Engineer: The target is cytidylate kinase from Nitrososphaerota: MSKVVICVSGFAGSGKSTLCRKLAEALNLRYVSGGDGLKLLAIERGYSPGGEEWWETSEGFKFLEERLKNPEFDKEVDRKLLELAEEGNIVIDSWVLPWLYKGGFNIWLKAKPEVRAKRLSERSKVSVEEARKMLQRRDRESSDLYRRLYGIELGKDFEPFHLILDTSNLDEESVFKIALTAVREFFKL

The starting design is a 63-residue minibinder: MKLGVIFLKGHWRVYDEEGFQLFKTDSKESAIRFAKKLSKEVDLIDPDNPEDMKYFEREFLKQ

This is the structural model for those sequences.
Amino acid sequence: MSKVVICVSGFAGSGKSTLCRKLAEALNLRYVSGGDGLKLLAIERGYSPGGEEWWETSEGFKFLEERLKNPEFDKEVDRKLLELAEEGNIVIDSWVLPWLYKGGFNIWLKAKPEVRAKRLSERSKVSVEEARKMLQRRDRESSDLYRRLYGIELGKDFEPFHLILDTSNLDEESVFKIALTAVREFFKL
Amino acid sequence: MKLGVIFLKGHWRVYDEEGFQLFKTDSKESAIRFAKKLSKEVDLIDPDNPEDMKYFEREFLKQ
């Protein structure tokens, strides 16, 4: 058995982080978040990123704006993520690796916009309406970026995904059990 | 929940009643095992049988 590589994708508020941590723990795999690579790049550019709330600060927004102007940021992170995938035994939160890396098991998590907005509202301590507007902006910016960089239609083209799971009406344990069942069947574990 | 197992576009796929492909794999046996671990109601659908395809489209694609 050579290696297990799991990629989890989805827009913000879909439940990616929780699923990634549960899968990594259950299967004794490393976990690299989508934000880990970006935060490392932000440090190299003179920023001081903190926890997940950093992405909603003025510093975080400035970094994301520079990221949009400089596609090499994302490509540098993607190259590093590809190297980690080649080492194997890893869960990666990445939108592009399902399209670039062959042999992994690729999961797309969906959730209804209302559910995503409520999740963001609770995490960021903003109103649900404000969270909805932030999510609409983030979804649009991410979709535009990945279309520009790779020609990928995020949230519309699901060709490389082996599991597409709507988390809106499932608790975290149910999402995890379905994903774990699929991963075990795919890799014969 | 009711799950449908079908070979389409080069892969074995498992669908739920919400119209989503849950699982895609290259092994018929893996698709069936996945479905049976999740549900007692698993339909194996023959895409070359027109009546099976009408059933699939109605029950699993919401058409």
């Amino acid at each position: 058995m050579s290696k297990v590589v799991i990629c989890v994708s989805g827009f913000a508020g879909s439940g990616k982080s929780t699923l990634c941590r549960k899968l990594a723990e259950a299967l004794n795999l490393r976990y690299v978040s989508g934000g880990d690579g970006l935060k490392l790049l932000a440090i190299e550019r003179g920023y001081s990123p903190g926890g997940e709330e950093w992405w909603e600060t003025s510093e975080g927004f400035k970094f994301l704006e520079e990221r949009l102007k400089n596609p090499e940021f994302d490509k540098e992170v993607d190259r590093k993520l590809l190297e980690l995938a080649e080492e194997g035994n890893i869960v990666i939160d990445s939108w592009v690796l399902p399209w670039l890396y062959k042999g992994g098991f690729n999961i797309w998590l969906k959730a209804k916009p209302e559910v995503r907005a409520k999740r963001l509202s609770e995490r960021s301590k903003v109103s649900v309406e404000e969270a909805r507007k932030m999510l609409q902006r983030r979804d649009r910016e991410s979709s535009d970026l990945y279309r520009r960089l790779y020609g990928i239609e995020l949230g519309k083209d699901f060709e490389p995904f082996h599991l597409i799971l709507d988390t809106s009406n499932l608790d975290e344990e149910s999402v995890f059990k379905i994903a774990l069942t699929a991963v075990r069947e795919f890799f014969k574990l | 929940m009711k799950l449908g197992v079908i070979f389409l576009k080069g892969h074995w796929r498992v669908y739920d009643e919400e119209g989503f492909q849950l699982f895609k794999t290259d092994s018929k046996e893996s698709a069936i095992r996945f479905a049976k671990k999740l549900s007692k109601e698993v339909d194996l659908i023959d895409p070359d049988n027109p009546e099976d395809m009408k059933y699939f489209e109605r029950e699993f694609l919401k058409q």

Where does it sit?

Analyst: Its third strand pairs with the target's backbone at His162 and Ile164, laying binder Leu22 against target Leu163 and binder Phe23 against target Phe105 and Ala182. Its first helix rests on the target helix carrying Ile178, Thr181 and Glu185. These structures, like every gain, loss or neutral result that follows, are computed estimates rather than measurements.

Engineer: What does the first trial, K40D, do?

Analyst: Predicted affinity falls relative to the parent, meaning the best design so far. Neither lysine nor aspartate keeps hold of the target from this binder loop, so the contacts don't explain the cost of reversing the charge.

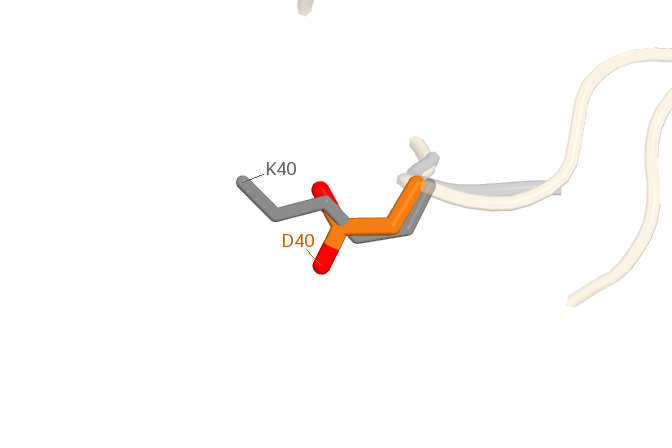
K40D, with the old side chain gray and the new one orange; target residues, blue in other close-ups, are too distant to appear. In every panel, a dashed line is a polar contact in that particular model; the text goes by what most predictions agree on, which may be fewer bonds.

Engineer: And T25L, on the third strand?

Analyst: It is predicted to bind worse. Threonine grazes target Phe186, whereas leucine finds no lasting partner, and binder Arg33 stops resting against target Glu185. The extra hydrophobic surface apparently goes unused.

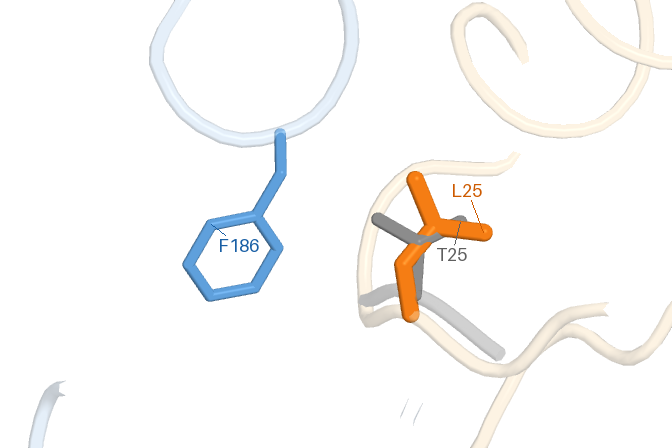
T25L beside target Phe186.

Engineer: How about F23Y?

Analyst: That comes out behind in the prediction. The ring still meets target Phe105 and Ala182, though binder Lys24 loses its packing against target His162. The added hydroxyl may be unwelcome in a largely nonpolar spot.

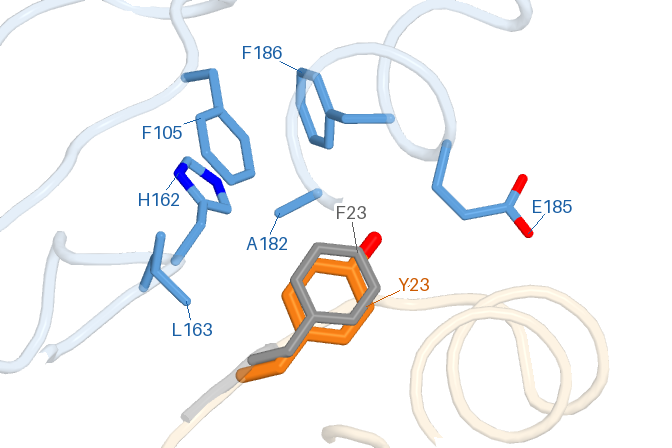
F23Y among target Phe105, His162, Leu163, Ala182, Glu185 and Phe186.

Engineer: What happens with K37E, in the first helix?

Analyst: It is expected to reduce affinity. Contact with target Thr181 survives, but the salt bridge to target Glu185 goes. Replacing a positive charge with a negative one near that glutamate is the likely cause.

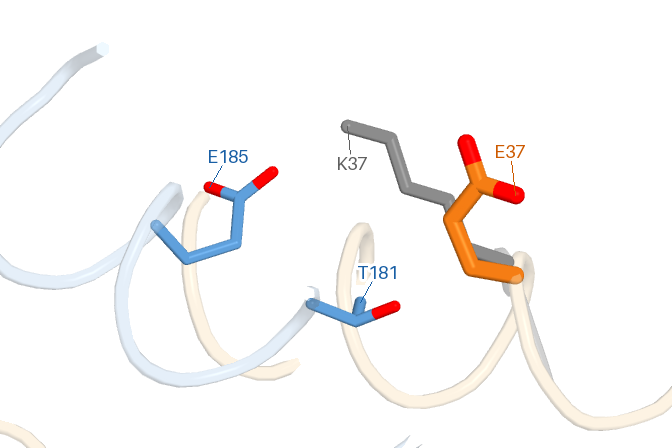
K37E with target Thr181 and Glu185.

Engineer: Back on the strand, K24L?

Analyst: Predicted affinity is about unchanged, so the parent stays. Leucine drops the hydrogen bond to target Glu159's backbone but keeps both backbone pairing and packing with target His162. Other changes may offset each other: binder Phe20 and Gln21 gain contacts, while binder Leu22 and Phe34 give some up.

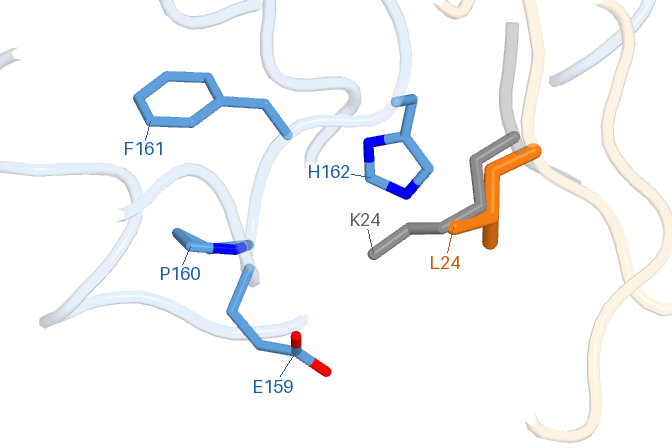
K24L along the target loop from Glu159 to His162.

Engineer: What about R33W?

Analyst: The design is far less likely to bind, by the model. Arginine lies against target Glu185 and forms a salt bridge with it; with tryptophan, the binder cannot be placed reliably. The bulky ring may not fit, but there are no dependable new contacts to confirm that.

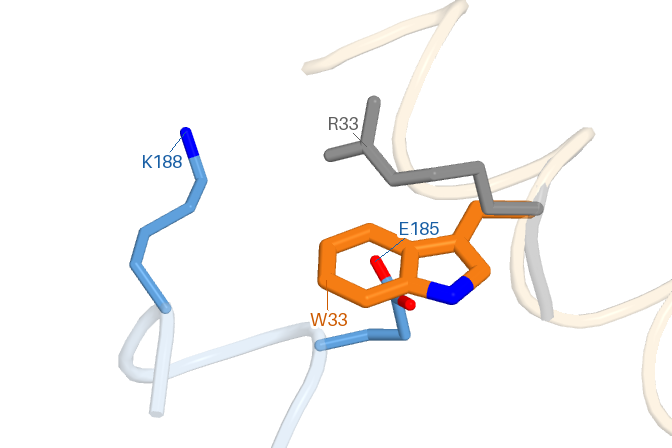
R33W laid onto the earlier design's pose, with target Glu185 and Lys188.

Engineer: How does L22F fare?

Analyst: It is predicted to bind worse. Phenylalanine leans on target Leu165 instead of Leu163, and the backbone hydrogen bond to target Ile164 disappears. Both side chains are hydrophobic, so shape seems to matter here.

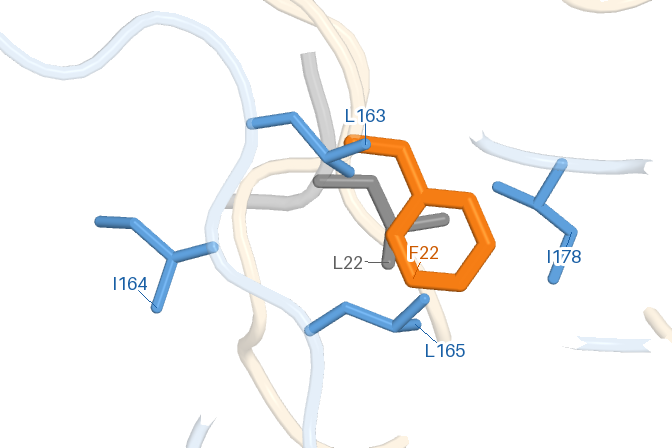
L22F with target Leu163, Ile164, Leu165 and Ile178.

Engineer: And S27D, in a binder loop?

Analyst: Predicted affinity rises, and this design becomes the parent. Serine has no stable partner, while aspartate forms a salt bridge with target Lys188. A complementary charge at the edge of the site plausibly supplies the gain.

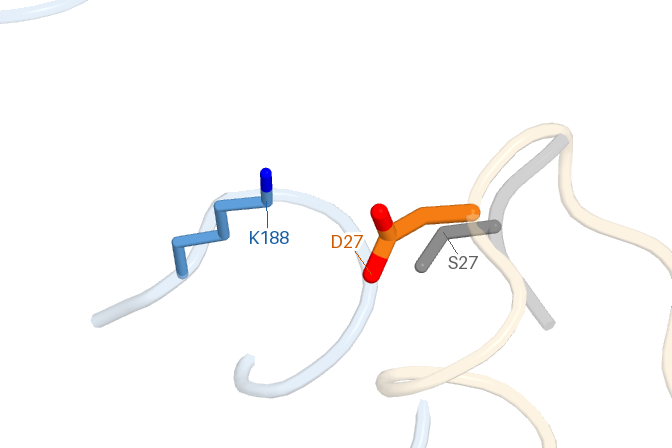
S27D with target Lys188.

Engineer: With Asp27 in place, what does F23V do?

Analyst: It comes out far behind in the prediction. Phenylalanine spans target Phe105 and Ala182, and the valine variant has no trustworthy bound arrangement. Valine is probably too short to fill that space. Taken with the tyrosine result, this suggests a need for a large, wholly nonpolar side chain.

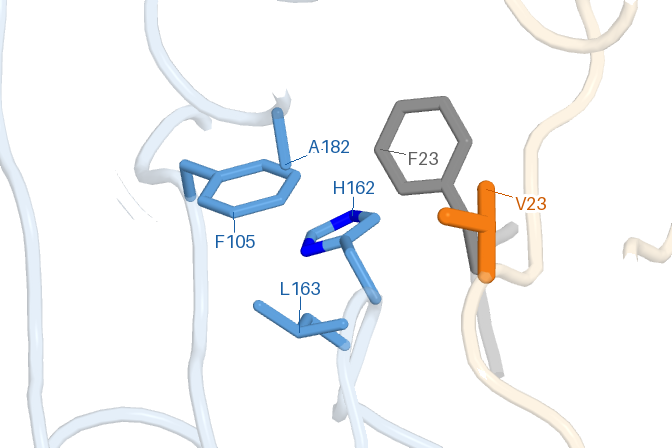
F23V with target Phe105, His162, Leu163 and Ala182.

Engineer: What does L22F do in this parent?

Analyst: Predicted affinity falls sharply. The ring again trades target Leu163 for Leu165, and binder Phe20 leaves target Phe158. This time the backbone bond to target Ile164 holds, so the altered side-chain packing better explains the two results together.

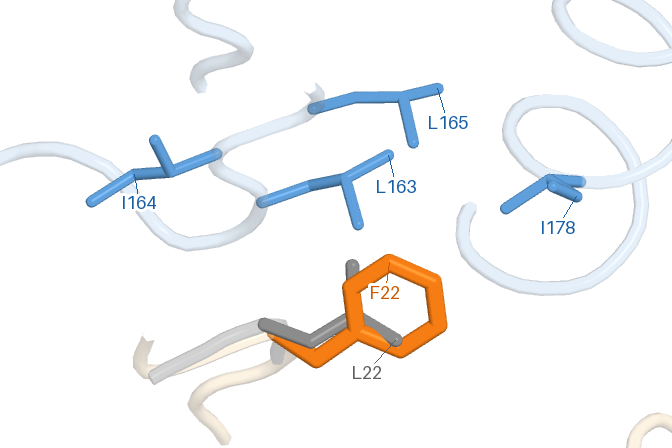
L22F in the Asp27 parent, with target Leu163, Ile164, Leu165 and Ile178.

Engineer: And K24V?

Analyst: That substitution is expected to reduce affinity greatly. Valine touches target His162 but loses the backbone pairing with it, along with the bond to target Glu159. Leucine also loses the Glu159 bond and shifts neighbouring contacts similarly, at no apparent cost in the earlier parent. The His162 pairing is therefore the likelier issue, perhaps disturbed by valine's branching next to the backbone.

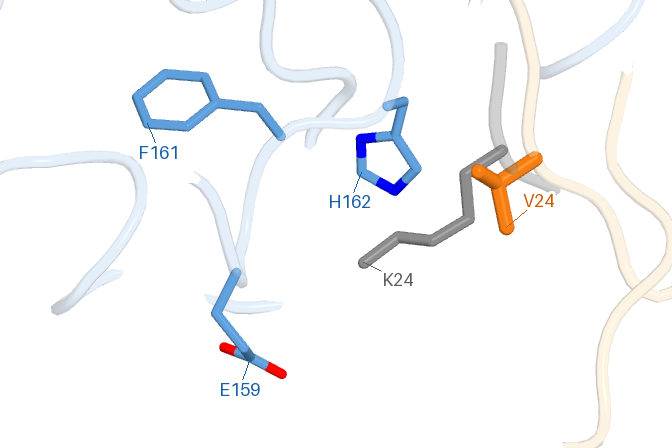
K24V with target Glu159, Phe161 and His162.

Engineer: What comes of F20N, on the same strand?

Analyst: It is predicted to bind far better and becomes the parent, with Asp27 retained. Phenylalanine sits against target Phe158 and Ile164; asparagine instead meets target Leu165 and hydrogen-bonds to the backbone of target Asp166. Next door, binder Gln21 gains bonds to the backbone of target Phe161 and His162, and takes over backbone pairing with target Ile164 from binder Leu22. In the helix, binder Ser30 loses its bond to target Glu185's backbone, and binder Phe34 leaves target Ile178. A better fit along the target's strand edge seems to outweigh those losses.

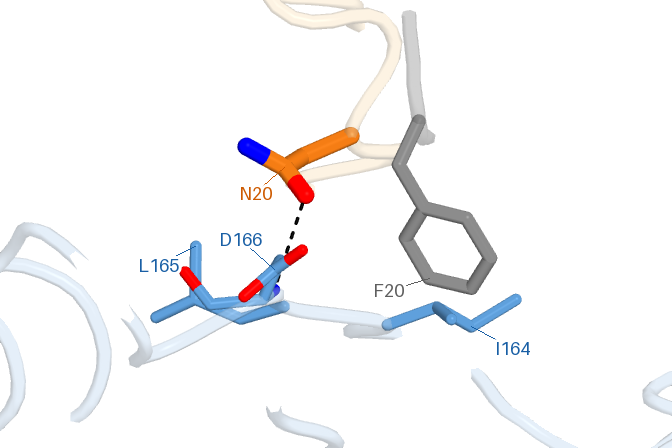
F20N, with the old binder laid onto the new pose, beside target Ile164, Leu165 and Asp166.

Engineer: In the helix, what about F34L?

Analyst: It comes out about level in the prediction and isn't kept. Leucine covers target Thr181, Ala182 and Glu185 just as phenylalanine does, so an aromatic ring appears optional. Binder Arg33 also comes near the similarly charged target Lys188.

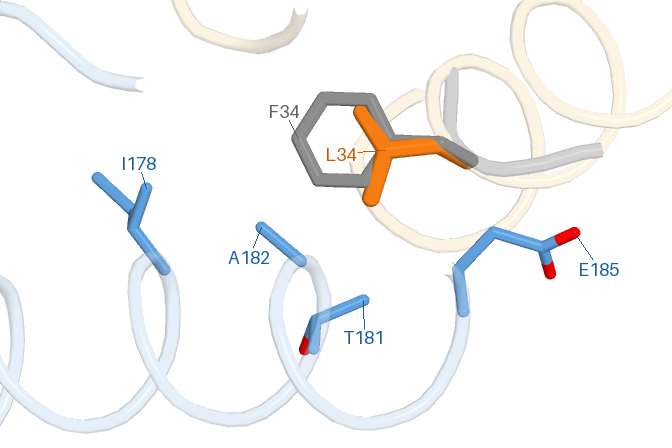
F34L with target Ile178, Thr181, Ala182 and Glu185.

Engineer: How does N20G compare?

Analyst: By the model, it is less likely to bind. Glycine gives up target Leu165 and Asp166, binder Gln21 loses its new hydrogen bonds, and binder Leu22, Ser30 and Phe34 regain their older contacts. That reversal suggests asparagine's side chain helps hold the newer arrangement.

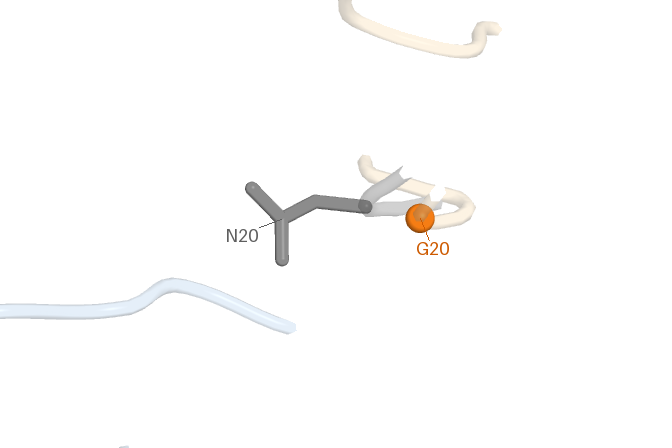
N20G, with the old binder laid onto the new pose and no target residue near enough to draw.

Engineer: And N20L?

Analyst: Predicted affinity falls. Leucine lies against target Leu165 and Asp166, but its side chain cannot supply asparagine's hydrogen bond. Binder Gln21 also stops packing against target Ile164, while target Lys188 regains its salt bridge with binder Asp27 and comes close to binder Arg33. Alongside phenylalanine and glycine, this points to the value of a polar group here.

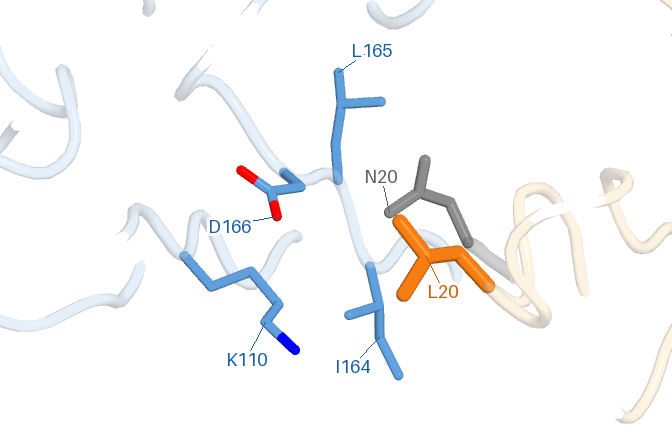
N20L with target Lys110, Ile164, Leu165 and Asp166.

Engineer: What does R33K do?

Analyst: It is predicted to bind about as well, and the parent stands. Lysine only brushes target Glu185, without arginine's salt bridge, while binder Ser30 gains a hydrogen bond to target Lys188 and binder Leu38 reaches target Ile178. The bridge thus seems replaceable, and its loss alone probably doesn't explain the tryptophan result.

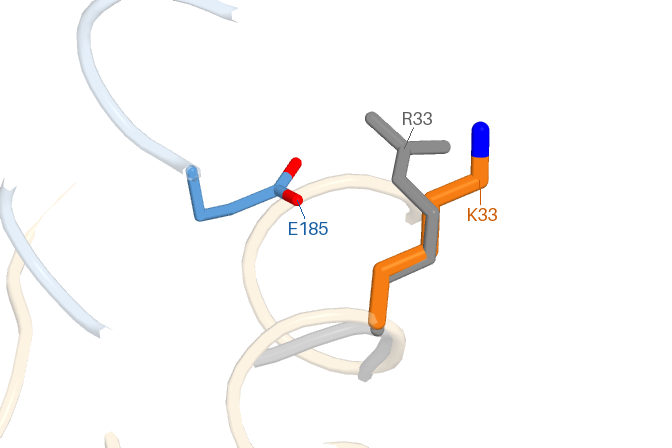
R33K with target Glu185.

Engineer: And Q21R, on the strand?

Analyst: It is expected to reduce affinity. Arginine keeps the pairing and packing with target Ile164 and the bond to target Phe161, but bonds to the backbone of target Phe158 in place of His162. The shorter, neutral glutamine may match this loop better.

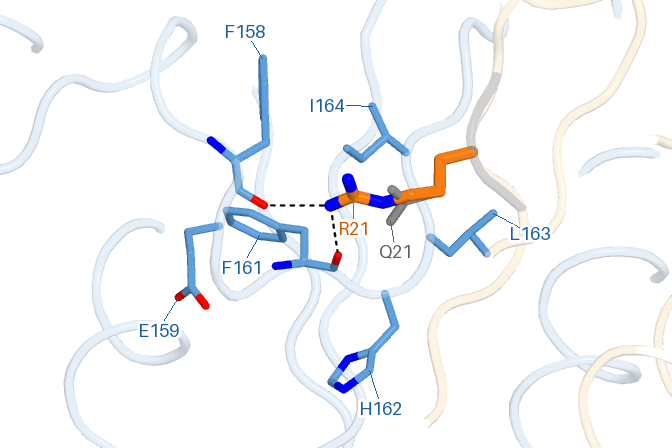
Q21R with target Phe158, Glu159, Phe161, His162, Leu163 and Ile164.

Engineer: Which design is best overall?

Analyst: F20N/S27D, which has a confidently modelled interface and is predicted to bind far better than the start: MKLGVIFLKGHWRVYDEEGNQLFKTDDKESAIRFAKKLSKEVDLIDPDNPEDMKYFEREFLKQ

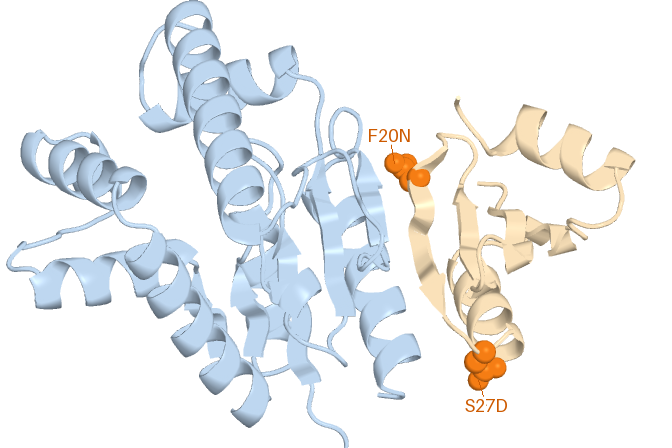
The final complex, with the target pale blue, the binder pale orange and the substituted Asn20 and Asp27 side chains as orange spheres.

Engineer: So what does this target want from a binder?

Analyst: The predictions favor a strand that satisfies the target's exposed backbone from Phe161 to Asp166. On the binder, that means hydrogen-bonding amides at Asn20 and Gln21, and a residue at 24, such as lysine or leucine, that preserves pairing with target His162. Between them, they favor binder Leu22 against target Leu163 and binder Phe23 against target Phe105 and Ala182.

In the binder's helix, they favor a positive Lys37 facing target Glu185, and accept arginine or lysine at 33 and phenylalanine or leucine at 34. Binder Asp27 is predicted to help when introduced, though its bridge to target Lys188 does not persist in the final model.

They disfavor phenylalanine, leucine or glycine at binder position 20, arginine at 21, phenylalanine at 22, tyrosine or valine at 23, valine at 24, leucine at 25, tryptophan at 33, and acidic replacements for the lysines at 37 and 40.